# Reading a minibinder interface, one swap at a time

Our starting design is a helical minibinder of 76 residues that lays its second and third helices against a largely helical face of its target, a type II toxin-antitoxin system RelE/ParE family toxin from Actinomycetes.

Target sequence: MNWGEAELEPEVDEWFDTLDQEGQETAAFYVDLLAERGVLLDEPYTRQLRGKLRELRFHLDREAVRITYWIAPGRRIIMLTVFRKQRMRESAEIERAWRAMQRCIAEAHTADEE

Starting binder: SRPERRAARVLAVFGREVEPGHRPEAERFVRRLAERPAELFVETGGLGLTEDEEVRMLLRFARFGWARLRRAAAAR

The predicted pose of the binder on its target:
Amino acid sequence: MNWGEAELEPEVDEWFDTLDQEGQETAAFYVDLLAERGVLLDEPYTRQLRGKLRELRFHLDREAVRITYWIAPGRRIIMLTVFRKQRMRESAEIERAWRAMQRCIAEAHTADEE
Amino acid sequence: SRPERRAARVLAVFGREVEPGHRPEAERFVRRLAERPAELFVETGGLGLTEDEEVRMLLRFARFGWARLRRAAAAR
């Protein structure tokens, strides 16, 4: 039994479709590794960014890729945004992922109406 | 071998989830899929993944990748 389940927000889901077969296999491997190990998957594969916001880290070929995520109740791993690590844009990408996470949390509270 | 065992275990479950007419294609897909992750399993060997964990991961790869292939085909 794996630790939890990954759920891909539209940005990440659509990004997967842009990859060739080998890229999809590599990205899926790391997402699934996170699903298998959950909170036990630590550096260098994951890193905390801010509060509950975390990132999954791997390379596609020689490119450093980051998929941001947070762990929602029920061991749900919500994959929020994806970006290539670029020195000049990292702060903007973290802020963008943070806002995506906050929106996701707000939607979960409203969707939790039983 | 371990890669071959993983592929066979995945096909034992996944093959039953695929429409009979698509099973030959799905089998080729899974066998190809198992080759690339085998390298990744070696690269992450320090994590100590069990064969059961590896099979679960590959099964999720198969389901995920197959669903995407079917969606792409349907969009045409």
């Amino acid at each position: 039994m794996n630790w939890g389940e990954a759920e891909l927000e539209p940005e990440v889901d659509e990004w997967f479709d842009t990859l060739d077969q080998e890229g999809q296999e590599t990205a899926a491997f790391y997402v699934d590794l996170l699903a298998e190990r959950g909170v036990l998957l630590d550096e260098p594969y994951t890193r905390q960014l801010r509060g509950k916001l975390r990132e999954l880290r791997f390379h596609l070929d020689r490119e450093a890729v980051r998929i941001t995520y947070w762990i929602a109740p029920g061991r749900r791993i919500i994959m929020l945004t994806v970006f290539r690590k670029q020195r000049m844009r990292e702060s903007a990408e973290i802020e963008r992922a943070w806002r995506a996470m906050q929106r996701c949390i707000a939607e979960a509270h409203t969707a939790d109406e039983e | 071998s371990r890669p071959e065992r993983r592929a066979a275990r995945v096909l034992a479950v996944f093959g039953r989830e695929v429409e009979p007419g698509h099973r030959p294609e799905a089998e080729r897909f899974v066998r190809r899929l198992a080759e690339r992750p085998a390298e990744l399993f070696v690269e992450t060997g320090g994590l100590g993944l069990t064969e059961d964990e590896e099979v679960r991961m590959l099964l999720r790869f198969a389901r995920f990748g197959w669903a995407r292939l079917r969606r792409a085909a349907a969009a045409r």

The binder gathers mostly nonpolar side chains around the target's Phe29 and Leu33, while its arginines pair with acidic target residues, including Glu25, Asp32 and Glu36. All the structures and binding effects we discuss are computed predictions, not measurements. Each mutant is built on the running best and compared with it.

## M57I

Binder Met57, in helix 3, rests against target Phe29, Asp32, Leu33 and Glu36. Where should M57I rank against the running best? Below it, in predicted binding. The mutant cannot be placed reliably on the target, so no contacts explain the result. We keep the starting design.

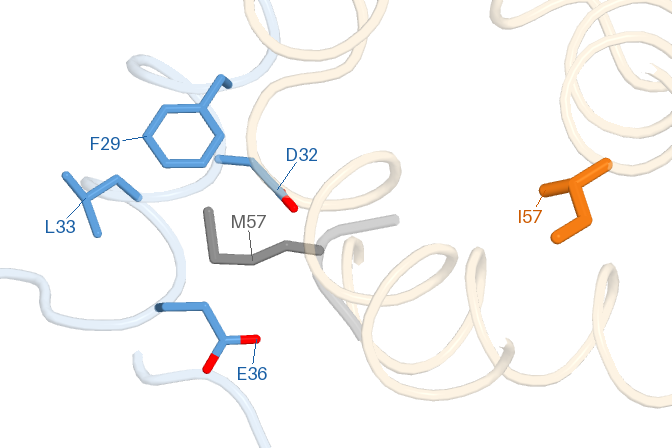
M57I laid onto the earlier pose, with the old side chain gray, the new one orange, and target Phe29, Asp32, Leu33 and Glu36 blue. Each close-up shows one of several predicted models, with close polar atoms joined by dashes; the text goes by what most predictions agree on, which may be fewer bonds.

## P37Y

Binder Pro37, in helix 2, only grazes target Phe29. Does binding get worse or better with P37Y? Far better, the prediction says. The tyrosine lies against target Phe29 and hydrogen-bonds to its backbone and to target Asp32. The ring probably covers surface that proline leaves open, and removing proline may also steady the helix. This mutant becomes the running best.

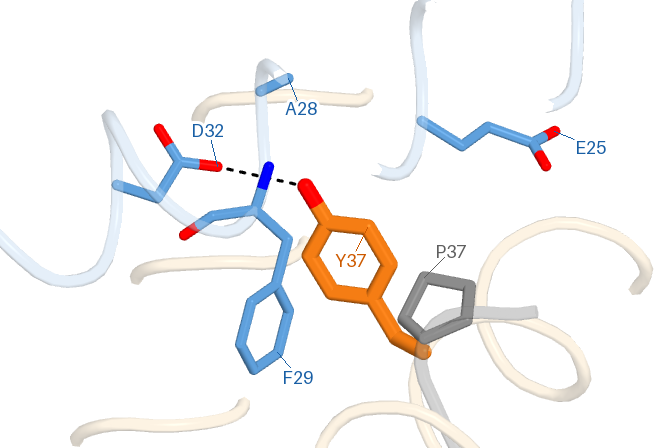
P37Y with target Glu25, Ala28, Phe29 and Asp32.

## R56D

Binder Arg56, in helix 3, touches target Met1 and forms a salt bridge with target Glu36. Does R56D hurt binding? No, predicted binding is essentially unchanged. The aspartate finds no lasting contact, the binder shifts, and its Tyr37 loses both hydrogen bonds. New packing against target Glu25, Thr26 and Phe29 may compensate. We keep arginine.

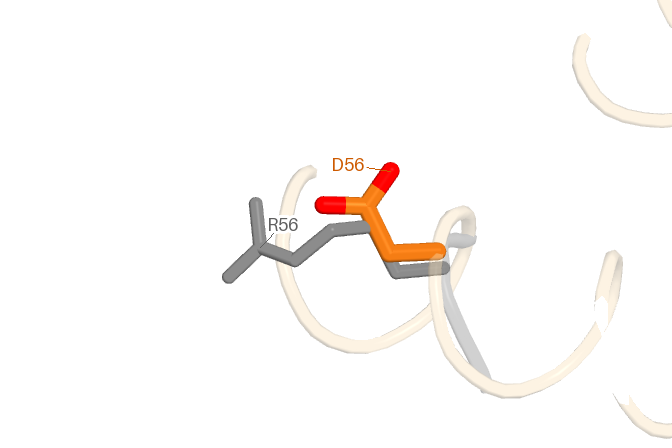
R56D, with the old binder laid onto the new pose and no target residue near enough to draw.

## E53Y

Binder Glu53, in helix 3, pairs with target Arg37 while sitting close to the like charge of target Glu36. How would binding shift with E53Y? It is predicted to weaken sharply. Tyrosine touches both residues but cannot form the salt bridge, and binder Leu47 loses its backbone hydrogen bond to target Arg37, among other losses. The charge pair apparently outweighs the nearby repulsion, and glutamate stays.

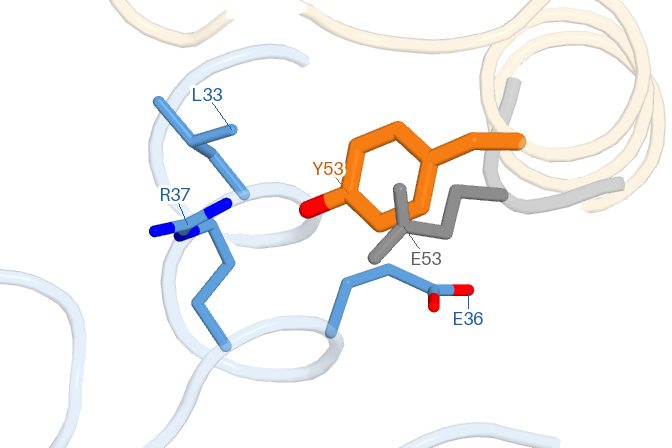
E53Y with target Leu33, Glu36 and Arg37.

## R60N

Binder Arg60, in helix 3, forms a salt bridge with target Asp32. Suppose we introduce R60N: is binding predicted to drop? No, it is predicted to stay level. Asparagine hardly reaches target Asp32, and binder Tyr37 loses its hydrogen bond there, suggesting that neither link is essential. The running best stands.

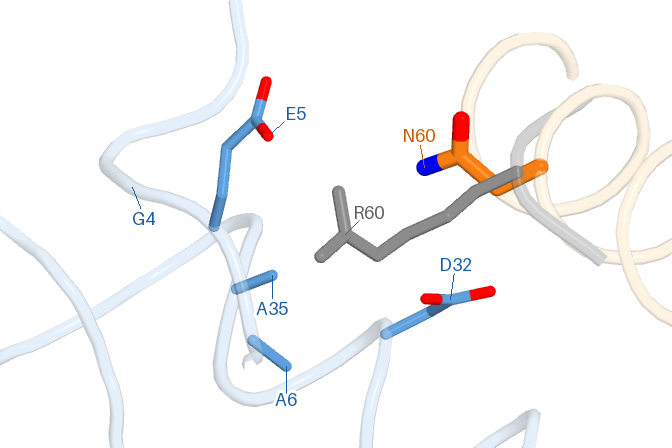
R60N with target Gly4, Glu5, Ala6, Asp32 and Ala35.

## F61S

Binder Phe61, in helix 3, leans on target Gln24, Glu25 and Ala28. Does F61S make the binder bind better? Yes, predicted binding goes up. Serine trades that packing for a hydrogen bond to target Asp32. A small hydrogen-bond donor seems to suit this acidic neighborhood better than a bulky ring. We carry F61S forward alongside P37Y.

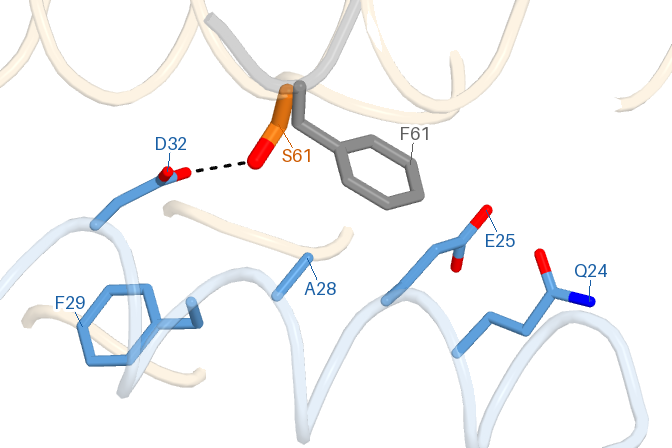
F61S with target Gln24, Glu25, Ala28, Phe29 and Asp32.

## L69N

Binder Leu69, in helix 3, just brushes target Gln21. How should L69N rank against the running best? Level with it, by prediction. Asparagine makes no consistent contact, but there is probably little to lose at this fringe of the interface. Leucine stays.

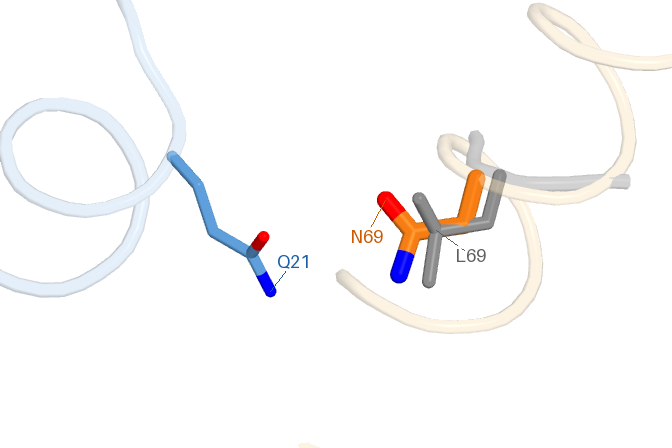
L69N with target Gln21.

## T44G

Binder Thr44, in helix 2, nestles against target Phe29 and Tyr45. Is binding worse or better with T44G? Worse, according to the prediction. Glycine keeps only a faint touch on target Tyr45, and binder Leu47 loses contact with target Leu41. Removing the side chain likely leaves a gap, and glycine may loosen the helix. We keep threonine.

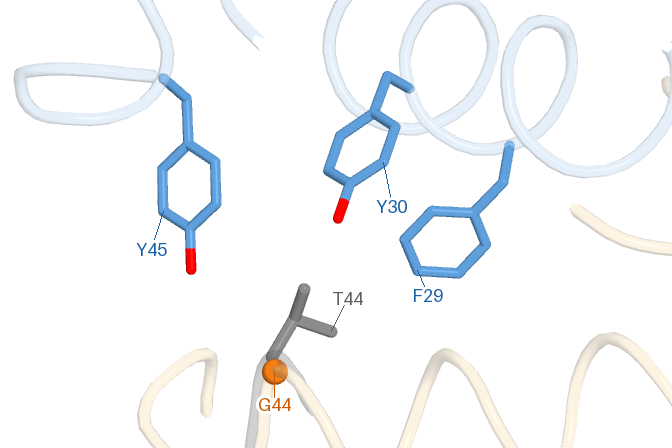
T44G with target Phe29, Tyr30 and Tyr45.

## F41S

Binder Phe41, in helix 2, also presses on target Phe29. Does F41S hurt? No, computed binding is about the same. Serine scarcely meets that ring, binder Thr44 loses its packing there, and binder Tyr37 loses its hydrogen bond to the target backbone. Perhaps the tyrosine ring covers enough of this patch already. The swap is not kept.

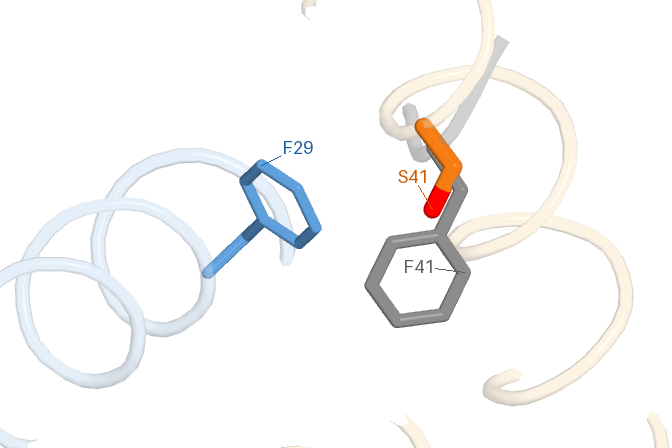
F41S with target Phe29.

## R60D

In the running best, binder Arg60 now bridges to both Glu5 and Asp32 of the target. How would binding respond to the charge reversal R60D? It is predicted to hold steady. Aspartate sits near the like charge of target Asp32 but hydrogen-bonds to target Asn2. Binder Ser61 adds a backbone hydrogen bond, and binder Arg71 pairs with target Asp13, which may balance the losses. Arginine remains.

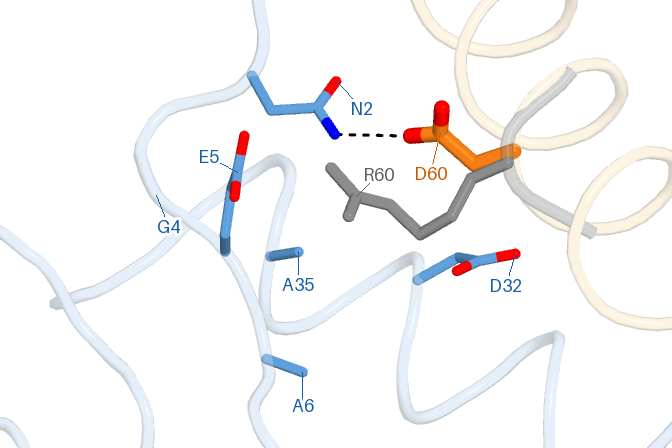
R60D with target Asn2, Glu5, Asp32 and their neighbors.

## M57I alongside P37Y and F61S

Binder Met57 still contacts target Phe29, Asp32, Leu33 and Glu36. Assume we introduce M57I now: is binding predicted to drop? No, it is predicted to rise. Isoleucine holds the same partners, binder Arg56 regains packing against target Glu36, and binder Ser61 adds a backbone hydrogen bond to target Asp32.

The same swap ranks lower in the starting design, so its value depends on its surroundings. The stiffer, branched side chain may fit only once its neighbors have changed, though we cannot say which earlier swap matters. This mutant becomes the running best.

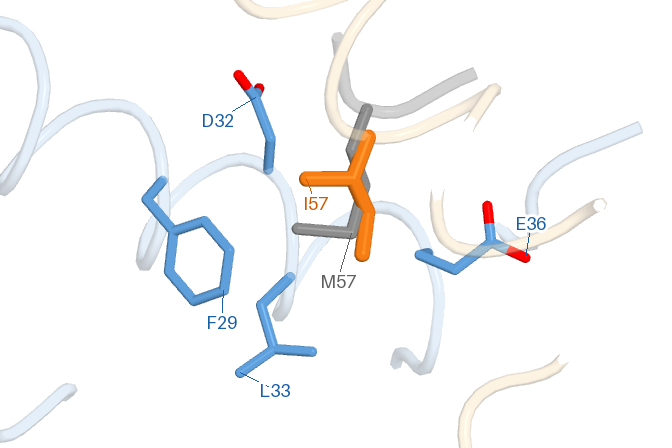
M57I with target Phe29, Asp32, Leu33 and Glu36.

## R6V

Binder Arg6, in helix 1, has no stable contact with the target. Does R6V improve binding? No, predicted binding stays about the same. Valine makes no contact either, presumably because this position lies away from the interface. We leave the swap behind.

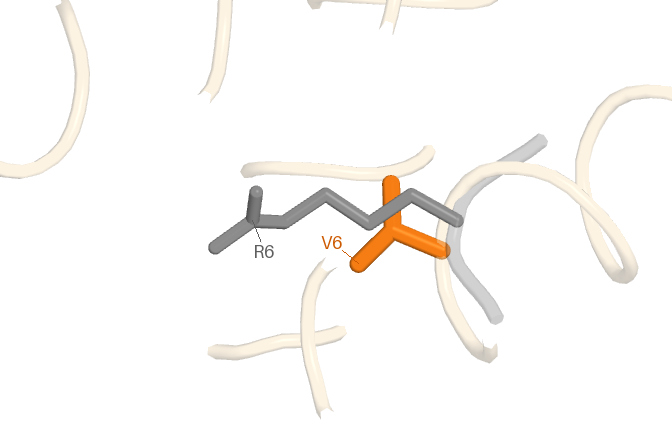
R6V, with no target residue near enough to draw.

## S61R

Binder Ser61 hydrogen-bonds to target Asp32 through both side chain and backbone. Where should S61R rank against the running best? Far below it, in predicted binding. Arginine forms a salt bridge with target Asp32 and touches target Ala28. Despite some new packing from helix 2, however, binder Ile57 loses target Phe29, and binder Phe64 loses target Leu8 and Ala28. Since phenylalanine also trails serine here, bulk is the likely problem. Serine stays.

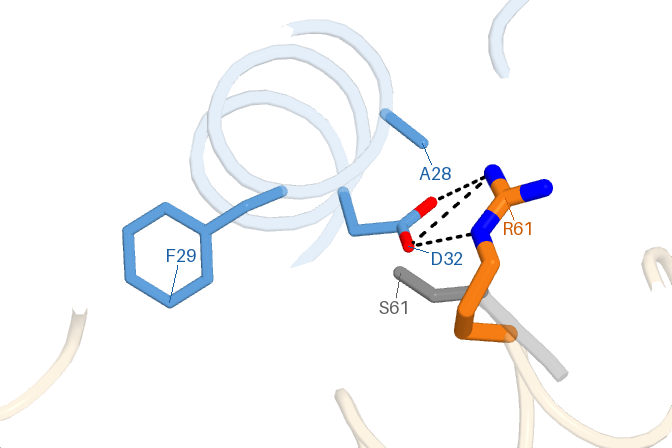
S61R with target Ala28, Phe29 and Asp32.

## L47I

Binder Leu47, in helix 2, touches target Leu33, Leu41 and Tyr45, and its backbone hydrogen-bonds to target Arg37. Does L47I make binding worse or better? Neither, the prediction suggests. Isoleucine retains only the contacts with target Leu33 and Tyr45, which may be the ones that matter. We keep leucine.

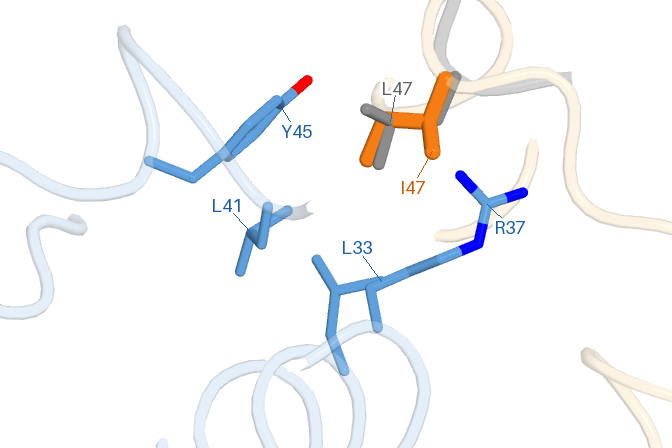
L47I with target Leu33, Arg37, Leu41 and Tyr45.

## G65L

Binder Gly65, in helix 3, has no regular partner on the target. Does G65L hurt binding? No, modelled binding is essentially unchanged. Leucine reaches target Gln24, Glu25 and Ala28, while binder Arg71 loses a salt bridge to target Asp17. The effects may cancel, or this patch may offer little reward for packing. Glycine remains.

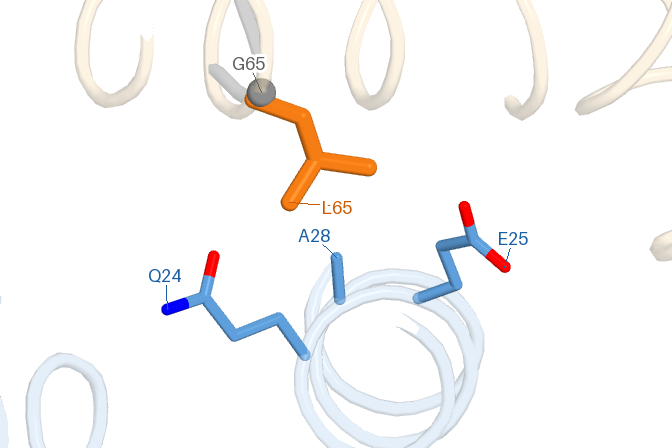
G65L with target Gln24, Glu25 and Ala28.

## R36H

Binder Arg36, in helix 2, lies against target Glu25 and pairs with its charge. How would binding shift with R36H? It is not expected to move appreciably. Histidine touches target Glu22, Glu25 and Thr26 and hydrogen-bonds to the latter two, yet these contacts apparently offer no advantage over the salt bridge. The running best is unchanged.

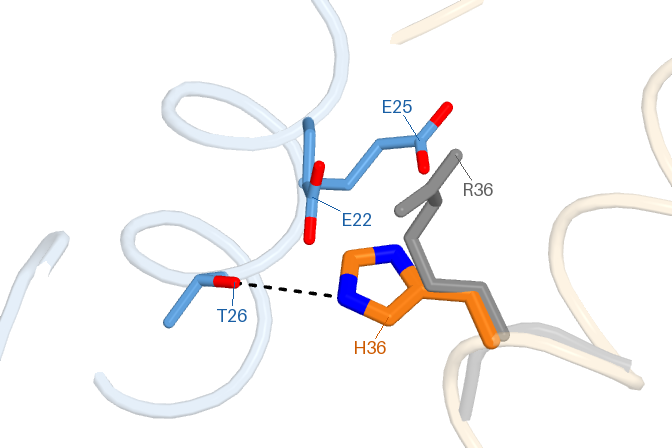
R36H with target Glu22, Glu25 and Thr26.

## R36Q

Suppose binder Arg36, still paired with target Glu25, undergoes R36Q instead. Is binding predicted to drop? No, it is predicted to stay level. Glutamine only skims target Glu22 and Glu25, while binder Arg68 gains contact with target Phe16. Together with histidine, this suggests that the position contributes little. Arginine stays.

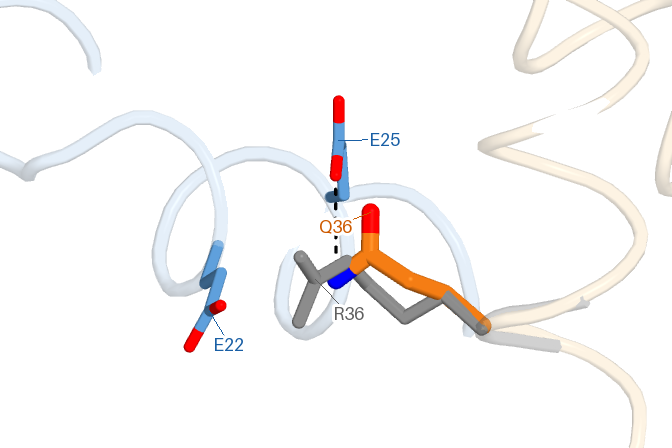
R36Q with target Glu22 and Glu25.

## R56S

Binder Arg56 rests on target Met1 and Glu36, with a salt bridge to the latter. Does R56S strengthen binding? No, computed binding stays about the same. Serine hydrogen-bonds to target Glu36, and binder Arg60 takes over the salt bridge. With aspartate tolerated too, arginine looks dispensable here, though we retain it.

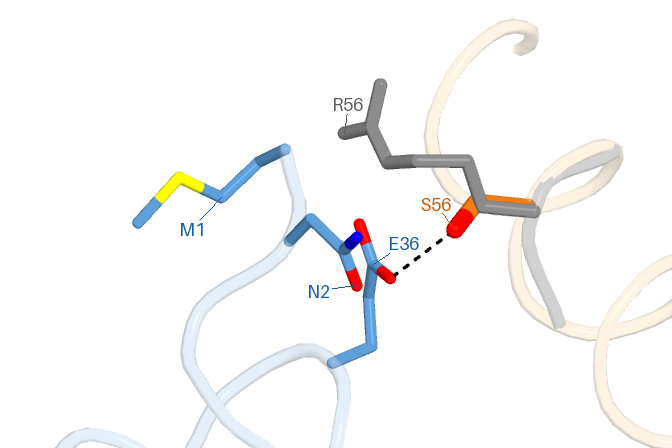
R56S with target Met1, Asn2 and Glu36.

## R60H

Binder Arg60 pairs with target Glu5 and Asp32 and touches target Ala35. How should R60H rank against the running best? Level with it, in predicted binding. Histidine instead settles against target Asn2 and hydrogen-bonds to it. As with asparagine and aspartate, giving up arginine's charge seems to cost little. The swap is not kept.

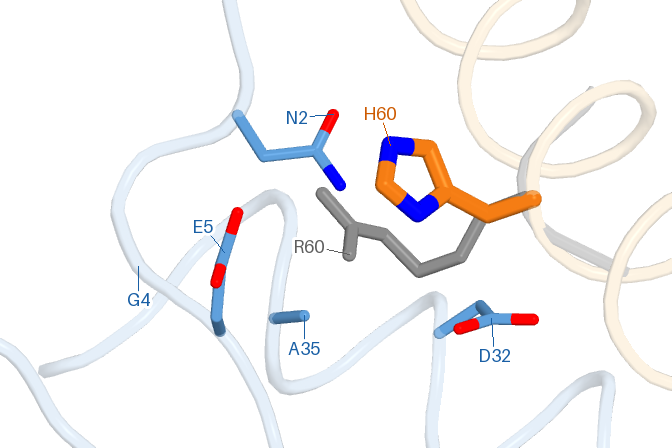
R60H with target Asn2, Gly4, Glu5, Asp32 and Ala35.

## P37Y, M57I and F61S together

The best design overall carries these three swaps and is predicted to bind far better than the start, with a confidently modelled interface.

Final binder: SRPERRAARVLAVFGREVEPGHRPEAERFVRRLAERYAELFVETGGLGLTEDEEVRILLRSARFGWARLRRAAAAR

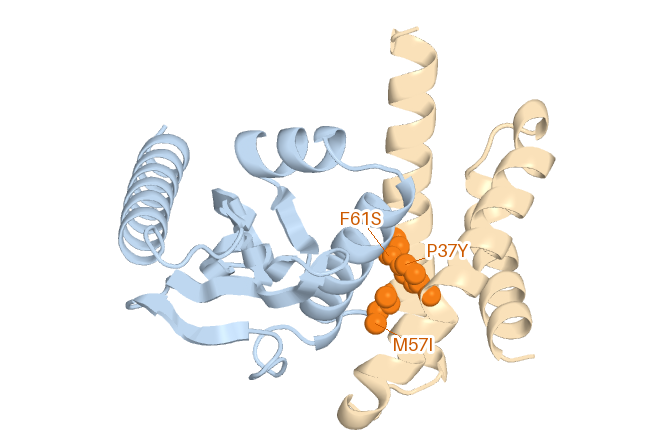
The whole final complex, with the target pale blue, the binder pale orange and the side chains that differ from the start as orange spheres.

So what does this target want from a binder? The predictions favor close packing over its Phe29, Leu33 and Tyr45. On the binder, that means tyrosine at 37, threonine over glycine at 44, leucine or isoleucine at 47, and isoleucine at 57 once Tyr37 and Ser61 are present. They also favor two polar partners: a small serine at 61 for target Asp32, and glutamate at 53 for target Arg37. Binder Phe64, Arg68 and Arg71 extend the interface, though no swap tests them.

Binder positions 36, 56 and 60 each tolerate losing a positive charge despite the acidic surface, and the swaps at 6, 41, 65 and 69 make little predicted difference. The predictions argue against bulk at 61, even when it brings a salt bridge, against trading the charge at 53 for a ring, and against stripping the side chain from 44.